User: The target is a 2'-5' RNA ligase superfamily protein from Microlunatus.

Target sequence: MLAELVVIVPLASMSVGEEFESGAGAIPLHMTVLTKVRVPRDQSVVAAVRAIAATTAPFNVVASGRAGFGHEGTVQVTTVEMSDPLRRLHLRLLDDVRRAGADPVQLAYNGDGYRPHVSDTRDGQLISPGERLALTTLAILDCSRPTRRLADKVALSGTA

Starting binder sequence: SPFFPNPDVDWDPDDFLNEMIKDLIKKGIIKNVGDLFDVFEKQFEYYLGEYKEGKISEEQFIGFIEILTEFYILALEELRKRQ

Modelled complex:
């Protein structure tokens, strides 16, 4: 049975092992940097993500606007401006997890289709356009079961 | 208009699709298998058009068709449960 993983940057407190319900706004504030991939039971994807984190310095991104995602736009999001560091992070993650044997489940939304954003939470809109966001950690969200589990979290610890 | 403009990656795609299917049935947009087939055909032609116009890559097109296929399968299952 294949595992289903998402790579995120937490923007709120999240602890490894913490579980979240599925559904709109149930996961604390975060930004996805690699949309769902399907992997064998092998932990090589976790190792690839940790290796990228070890060689990536923390960096900032800028919120750019508002959009509606999902069916009839009901998932309200704050969009994030694509930047060179963000593009490089996304593409390195995609390339390295593919080499680790992962199958990108949602090809439409990785690579050319990646659109960086921060979804509203159950507390509503918490990020405004123009806001600068510090990206300092990577985390792996395990979506293999009905609940979502934070499987790993690691600091971006590369040097500028 | 596009059916899957962007998924909310916070959301399990199957949960997203199941919520959408139930909403479309509740609104009377999908009442039976014939309606479902019409929705599928319209969305397929939309994404095929986007691909032919160069607005999306082949990889993106394949990805959208994979999601649309899963939608169709889940919608058939939901319609069967309601019979």
């Amino acid at each position: 049975m294949l595992a289903e993983l998402v790579v995120i940057v937490p923007l709120a407190s999240m602890s490894v092992g913490e579980e979240f319900e599925s559904g709109a706004g149930a996961i604390p504030l975060h930004m996805t940097v690699l949309t769902k991939v399907r992997v064998p039971r092998d932990q090589s994807v976790v190792a690839a993500v940790r290796a990228i984190a070890a060689t990536t310095a923390p960096f900032n991104v800028v919120a750019s606007g508002r959009a509606g995602f999902g069916h009839e736009g009901t998932v309200q999001v704050t969009t994030v401006e694509m930047s060179d560091p963000l593009r490089r992070l996304h593409l390195r993650l995609l390339d390295d997890v593919r080499r680790a044997g992962a199958d990108p489940v949602q090809l439409a939304y990785n690579g050319d289709g990646y659109r960086p954003h921060v979804s509203d939470t159950r507390d509503g809109q918490l990020i405004s356009p123009g806001e600068r966001l510090a990206l300092t950690t990577l985390a792996i969200l395990d979506c293999s079961r009905p609940t979502r589990r934070l499987a790993d979290k690691v600091a971006l610890s590369g040097t500028a | 208009s596009p059916f899957f403009p962007n998924p909310d990656v916070d959301w399990d795609p199957d949960d997203f699709l199941n919520e959408m299917i139930k909403d479309l049935i509740k609104k009377g947009i999908i009442k039976n298998v014939g309606d479902l087939f019409d929705v599928f055909e319209k969305q397929f032609e939309y994404y095929l058009g986007e691909y032919k116009e160069g607005k999306i890559s082949e990889e993106q097109f394949i990805g959208f068709i994979e999601i649309l296929t899963e939608f169709y399968i889940l919608a058939l299952e939901e319609l069967r449960k309601r019979q």

Expert: All structures and effects described here come from computation, not from experimental measurement.

User: What does D10L/F64M do to the binder?

Expert: Predicted affinity decreases. In the parent, the starting design, loop residue D10 hydrogen-bonds to target H30, while F64 in helix 3 rests against target A108 and Y109. Leucine cannot make that bond, and methionine gives up the aromatic ring. Either could matter, but the variant has no reliable modelled pose to check.

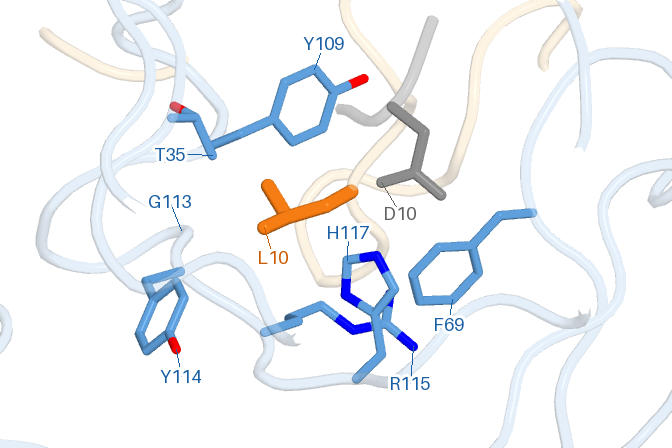
D10L overlaid on the parent's pose near target Y109, R115 and H117, with the old side chain gray, the new one orange and target residues blue. Only one of the repeated predictions is pictured each time, with dashes for its possible hydrogen bonds; some don't hold up in repeat predictions, and the text doesn't count them.

User: And D10V/P13R?

Expert: This variant is predicted to bind more weakly. Valine also removes the hydrogen bond to target H30. At the start of helix 1, arginine replaces a proline that lies against target K36, possibly bringing like charges together. The variant's placement is uncertain, so both explanations are inferences.

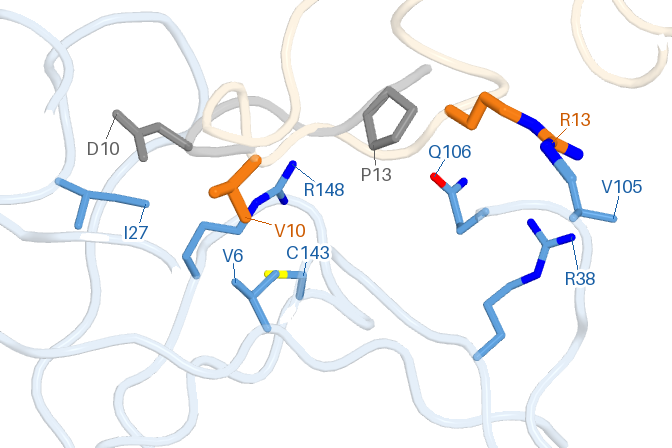
D10V/P13R with target residues including V6, I27, R38 and R148.

User: How about P5E/W11M/Q60R?

Expert: The combination is computed to be favorable and becomes the parent. In helix 3, Q60 lay against target D112 and G113; the longer R60 hydrogen-bonds to the backbone of target A108. In the loop, E5 gains a backbone hydrogen bond to target R115, whereas M11 only grazes the surface where tryptophan met target G23, A24 and V75. Binder D12 also loses its salt bridge to target R148. The new bonds may outweigh these losses, but no change is tested alone.

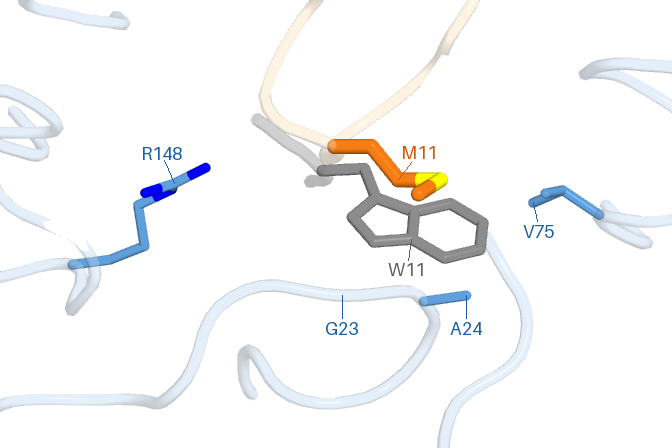
W11M with target G23, A24, V75 and R148.

User: What happens with D12A/M20R/F64M?

Expert: Predicted affinity decreases sharply. Alanine removes the salt bridge from binder D12 to target K36, arginine puts a charge where M20 in helix 1 meets target H71, and F64 loses its ring beside target A108. Without a trustworthy pose, the effects cannot be separated.

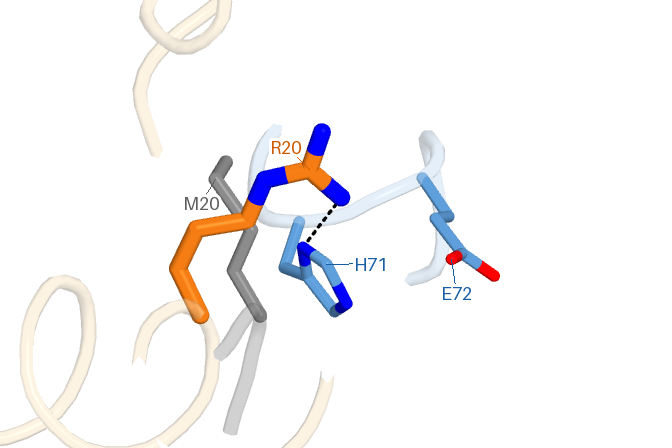
M20R with target H71 and E72.

User: What about N6V/L24F/F64Y?

Expert: These changes are computed to be unfavorable. Loop residue N6 sits against target F69, and branched valine may suit that backbone poorly. L24 has no consistent target contact in this parent, and tyrosine adds a hydroxyl to the ring that meets target A108. The model cannot place the variant with confidence, leaving the cause open.

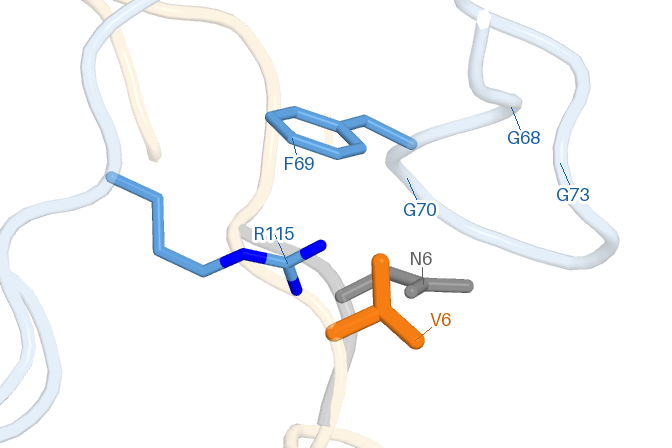
N6V with target F69, G70 and R115.

User: And D23E/K27L/F64Y?

Expert: The variant is predicted to bind much more weakly. In helix 1, D23 hydrogen-bonds to target H71 and K27 forms a salt bridge with target E72. Leucine cannot keep that bridge, and glutamate may bring its charge closer to E72. No dependable pose confirms this, and F64Y may contribute too.

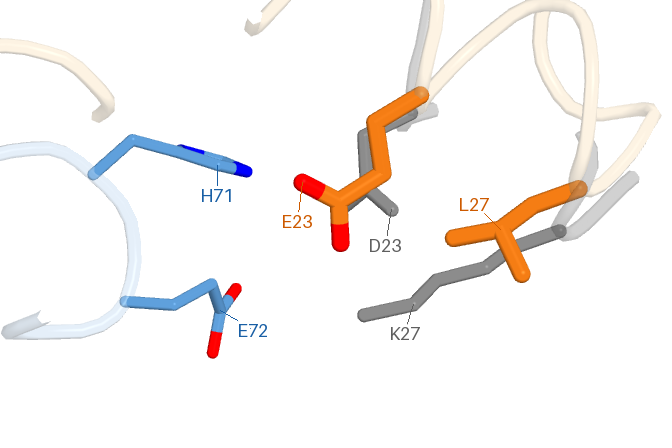
D23E/K27L with target H71 and E72.

User: What does V9I/E59V/G63V do?

Expert: There is a large decrease in predicted affinity. Loop residue V9 touches target H117. In helix 3, E59 pairs with target R98, and G63 skims target L107 and A108. The changes remove that charge pair and add bulk at the other sites, and valine is a modest helix former. Crowding is plausible, though the resulting pose is unresolved.

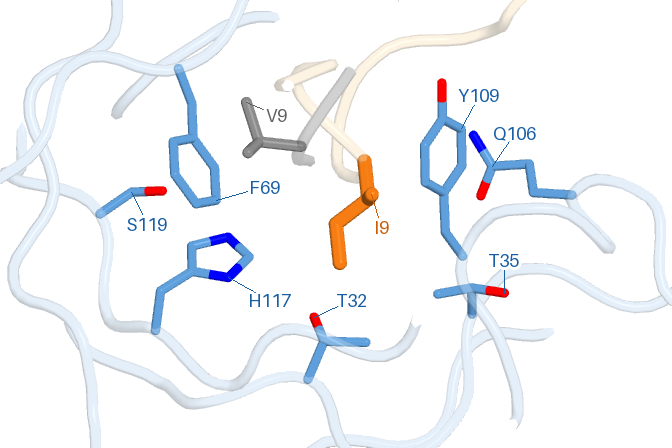
V9I with target T35, Q106, Y109 and H117.

User: How does V33E/E66I fare?

Expert: It is predicted to bind more tightly and becomes the parent. The contacts do not explain why: position 33 in helix 2 makes no lasting target contact with either side chain, and position 66 in helix 3 only brushes target L107 before and after.

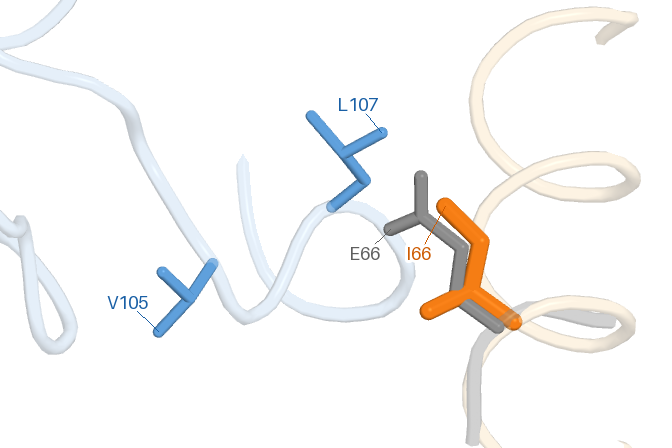
E66I with target V105 and L107.

User: What about D10I/F16K/R60M?

Expert: This set is computed to be strongly unfavorable. In the parent, D10 hydrogen-bonds to target H30 and T32, and R60 to the backbone of target A108. Neither hydrophobic replacement can supply those side-chain bonds. Lysine also replaces the helix 1 ring lying against target G70 and H71. Any of these could be responsible, as no clear pose emerges.

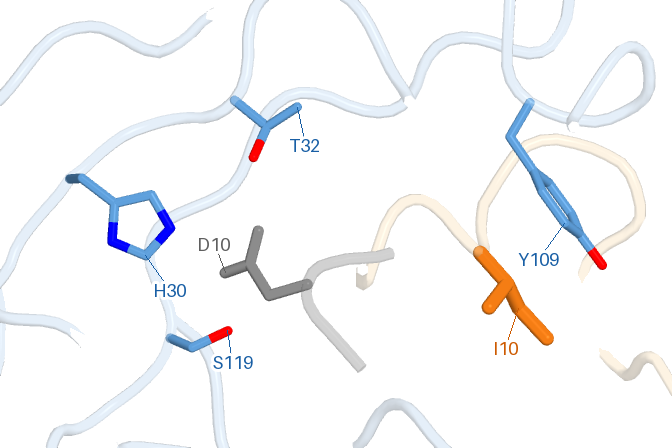
D10I overlaid on the parent's pose, with target H30, T32, Y109 and S119.

User: And E5D/P7F/D15E?

Expert: Predicted affinity increases, and all three changes carry forward. The pose shifts: P7 lay against target Y109, but F7 sits against target G70 and H71. Binder D8 leaves target V75 for F69 and Y109 and gains a salt bridge with R115. D5 makes a backbone hydrogen bond to target R115 that E5 no longer held, while E15 in helix 1 remains peripheral. Binder D10 loses its bond to target H30. The gain may come from this reseating of the loop as a whole.

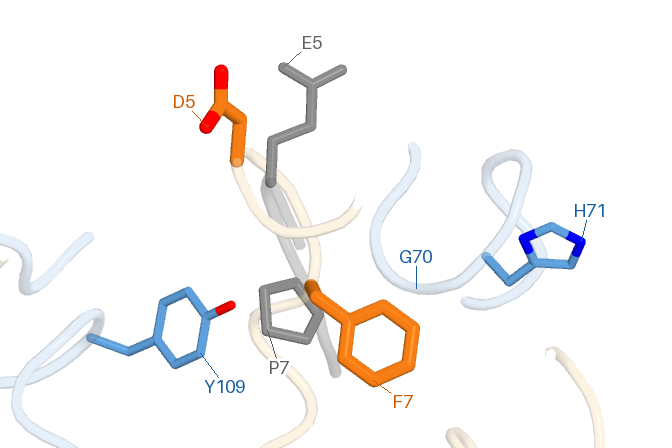
P7F/E5D with target G70, H71 and Y109.

User: What happens with D10N/G63Y?

Expert: Much weaker binding is predicted. Binder D10 now hydrogen-bonds to target T32 and H117. Asparagine keeps its shape but lacks its charge, while tyrosine adds a large ring beside target L107 and A108. The charge may matter, or position 63 may lack room; the pose is too uncertain to tell.

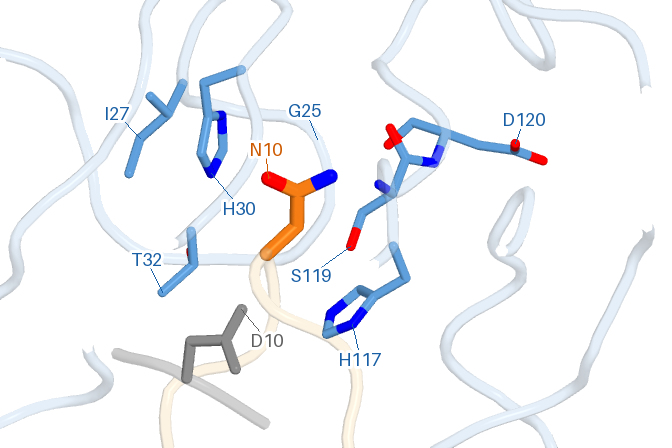
D10N overlaid on the parent's pose, with target H30, T32 and H117.

User: How about D5A/E59K?

Expert: The pair is computed to be favorable and forms the new parent. E59 paired with target R98. K59 instead forms a salt bridge with target D112 and hydrogen-bonds to the N110 side chain and the L107 and N110 backbone, an oxygen-rich patch that suits a donor. A5 keeps the bond to target R115, which uses only the binder's backbone. Binder L24 gains contact with target H71, while P13 loses target K36. The lysine's network is a plausible source of the gain, though it is not isolated.

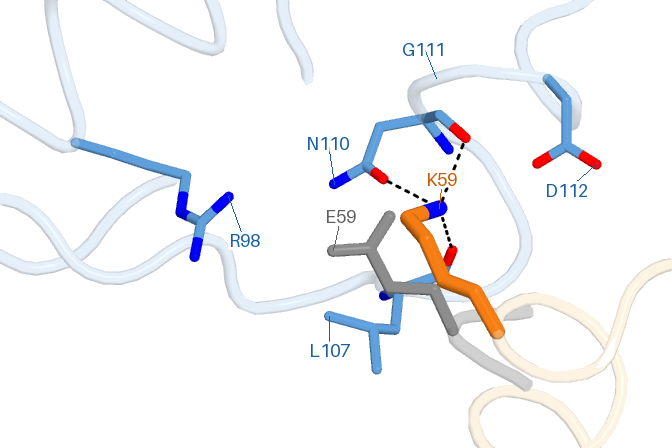
E59K with target R98, L107, N110 and D112.

User: What does M11D/R60Q do?

Expert: Predicted affinity decreases greatly. By now M11 nestles among target V6, I27, H30 and L141, a largely hydrophobic site. Aspartate is short and costly to bury, and it hardly reaches the target. Q60 lies against target D112 and G113 without arginine's hydrogen bond to A108, and binder K59 loses contacts with target L107 and N110. Both changes probably contribute.

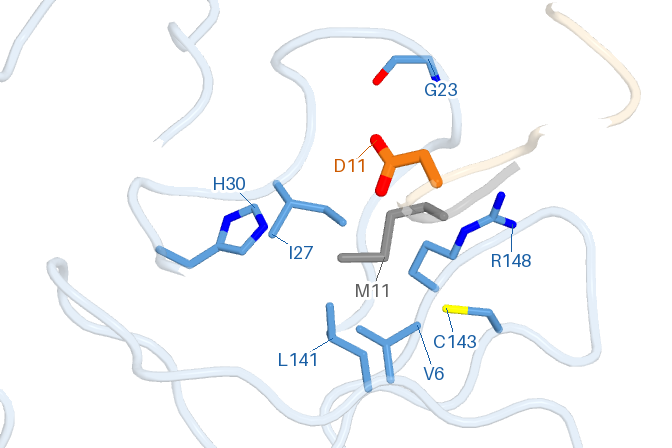
M11D with target V6, I27, H30 and L141.

User: And F7Y/D8H?

Expert: This variant is predicted to bind far more weakly. The pose shifts, with Y7 leaving target G70 and H71 for Y109 and a hydrogen bond to Q106. H8 hydrogen-bonds to target S119 but lacks aspartate's salt bridge with R115, and binder M11 loses target V6 and I27. The new bonds apparently do not make up for the displaced loop.

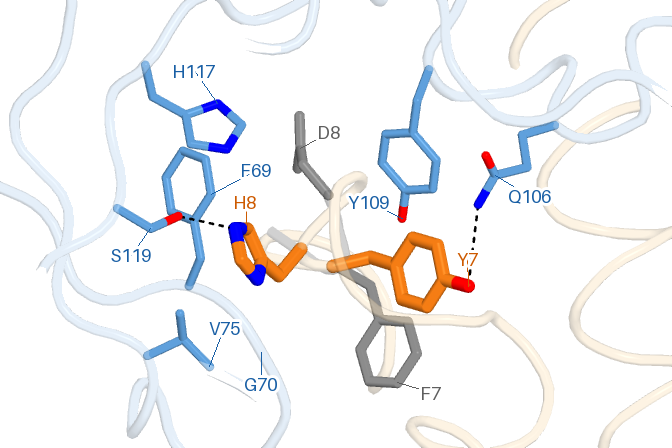
D8H/F7Y with target F69, G70, Q106, Y109 and S119.

User: What about L24A/R60Y?

Expert: Together they are computed to be highly unfavorable. Alanine shortens the side chain that touches target H71, and tyrosine is unlikely to reproduce arginine's bond to the backbone of target A108. These are guesses from the parent, since the variant has no convincing pose.

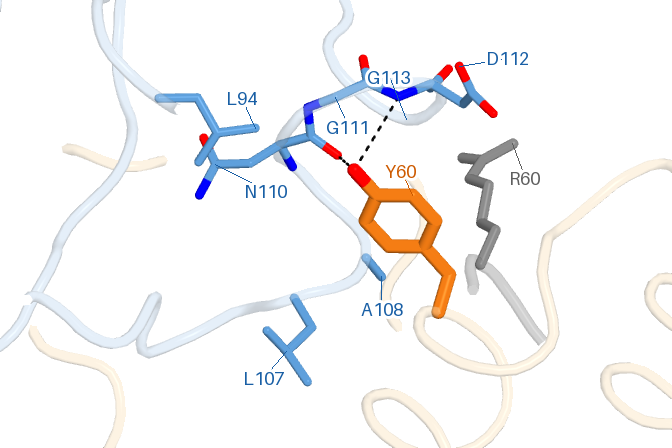
R60Y with target L107, A108, D112 and G113.

User: How does A5G/M20K/L24R fare?

Expert: Predicted affinity decreases steeply. M20 and L24 both present nonpolar surface to target H71, and both become positively charged. Glycine could keep the backbone bond to target R115 but may loosen the loop. The model leaves the variant's position unsettled, so neither idea is confirmed.

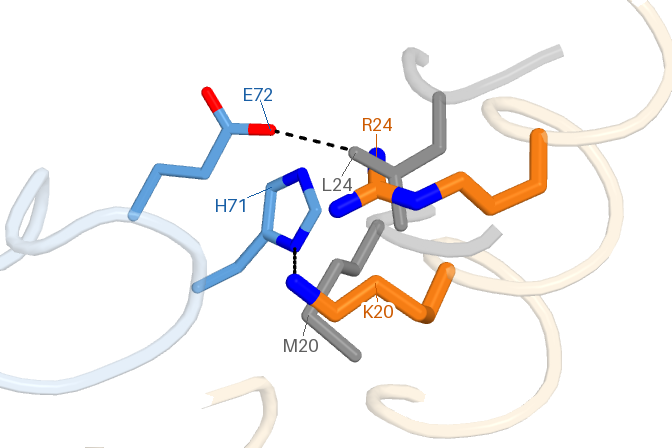
M20K/L24R with target H71 and E72.

User: And F16Y/K59H?

Expert: Predicted affinity is essentially unchanged, and the parent stays. Y16 touches target V75 as F16 does. H59 keeps the hydrogen bonds to target L107 and N110 but loses the salt bridge with D112. Contacts from binder L24 to target H71 and binder R60 to target A108 also diminish. Hydrogen bonding may matter more than charge at position 59, unless Y16 offsets a loss.

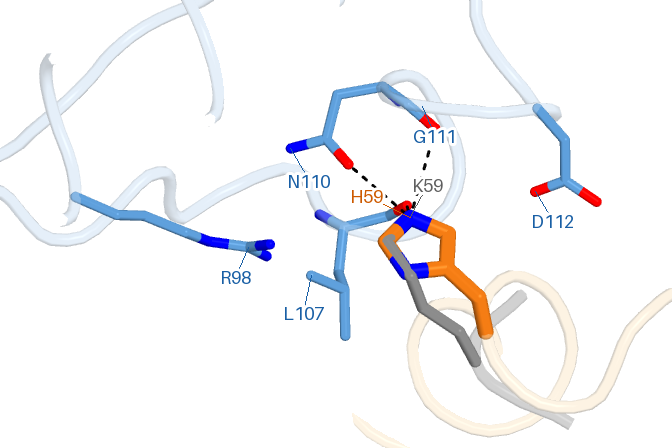
K59H with target L107, N110 and D112.

User: Which design is best overall, and what does this target want?

Expert: The best carries P5A/P7F/W11M/D15E/V33E/E59K/Q60R/E66I. It is predicted to bind much more tightly than the starting design, with a confidently modelled interface.

Final sequence: SPFFANFDVDMDPDEFLNEMIKDLIKKGIIKNEGDLFDVFEKQFEYYLGEYKEGKISEKRFIGFIIILTEFYILALEELRKRQ

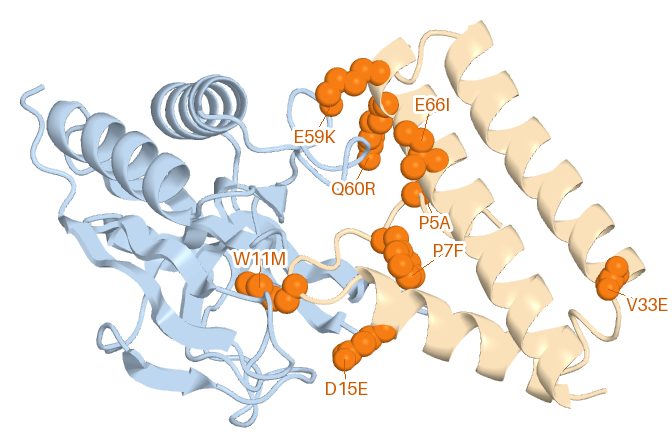
The whole final complex, with the target pale blue, the binder pale orange and side chains that differ from the start as orange spheres.

The predictions favor a binder loop with F7 against target G70 and H71, an acidic D8 paired with target R115, and hydrophobic M11 among target V6, I27 and L141. They also favor D10, which bonds to target T32 and H117; every variant replacing it has lower predicted affinity. Binder D12 pairs with target R148, while position 5 bonds through its backbone and accepts alanine.

In helix 1, they favor an aromatic residue at 16, nonpolar M20 and L24 with the hydrogen-bonding D23 around target H71, and K27 opposite target E72. In helix 3, they favor a hydrogen-bond donor such as lysine or histidine at 59, arginine at 60 reaching the target's A108 backbone, and F64 against target A108 and Y109.

The predictions disfavor charges at binder positions 11, 16, 20 and 24, loss of the acids at 8, 10 and 12, bulk at 63, and replacement of R60 or F64. Because every variant combines changes, each preference is an inference about that position.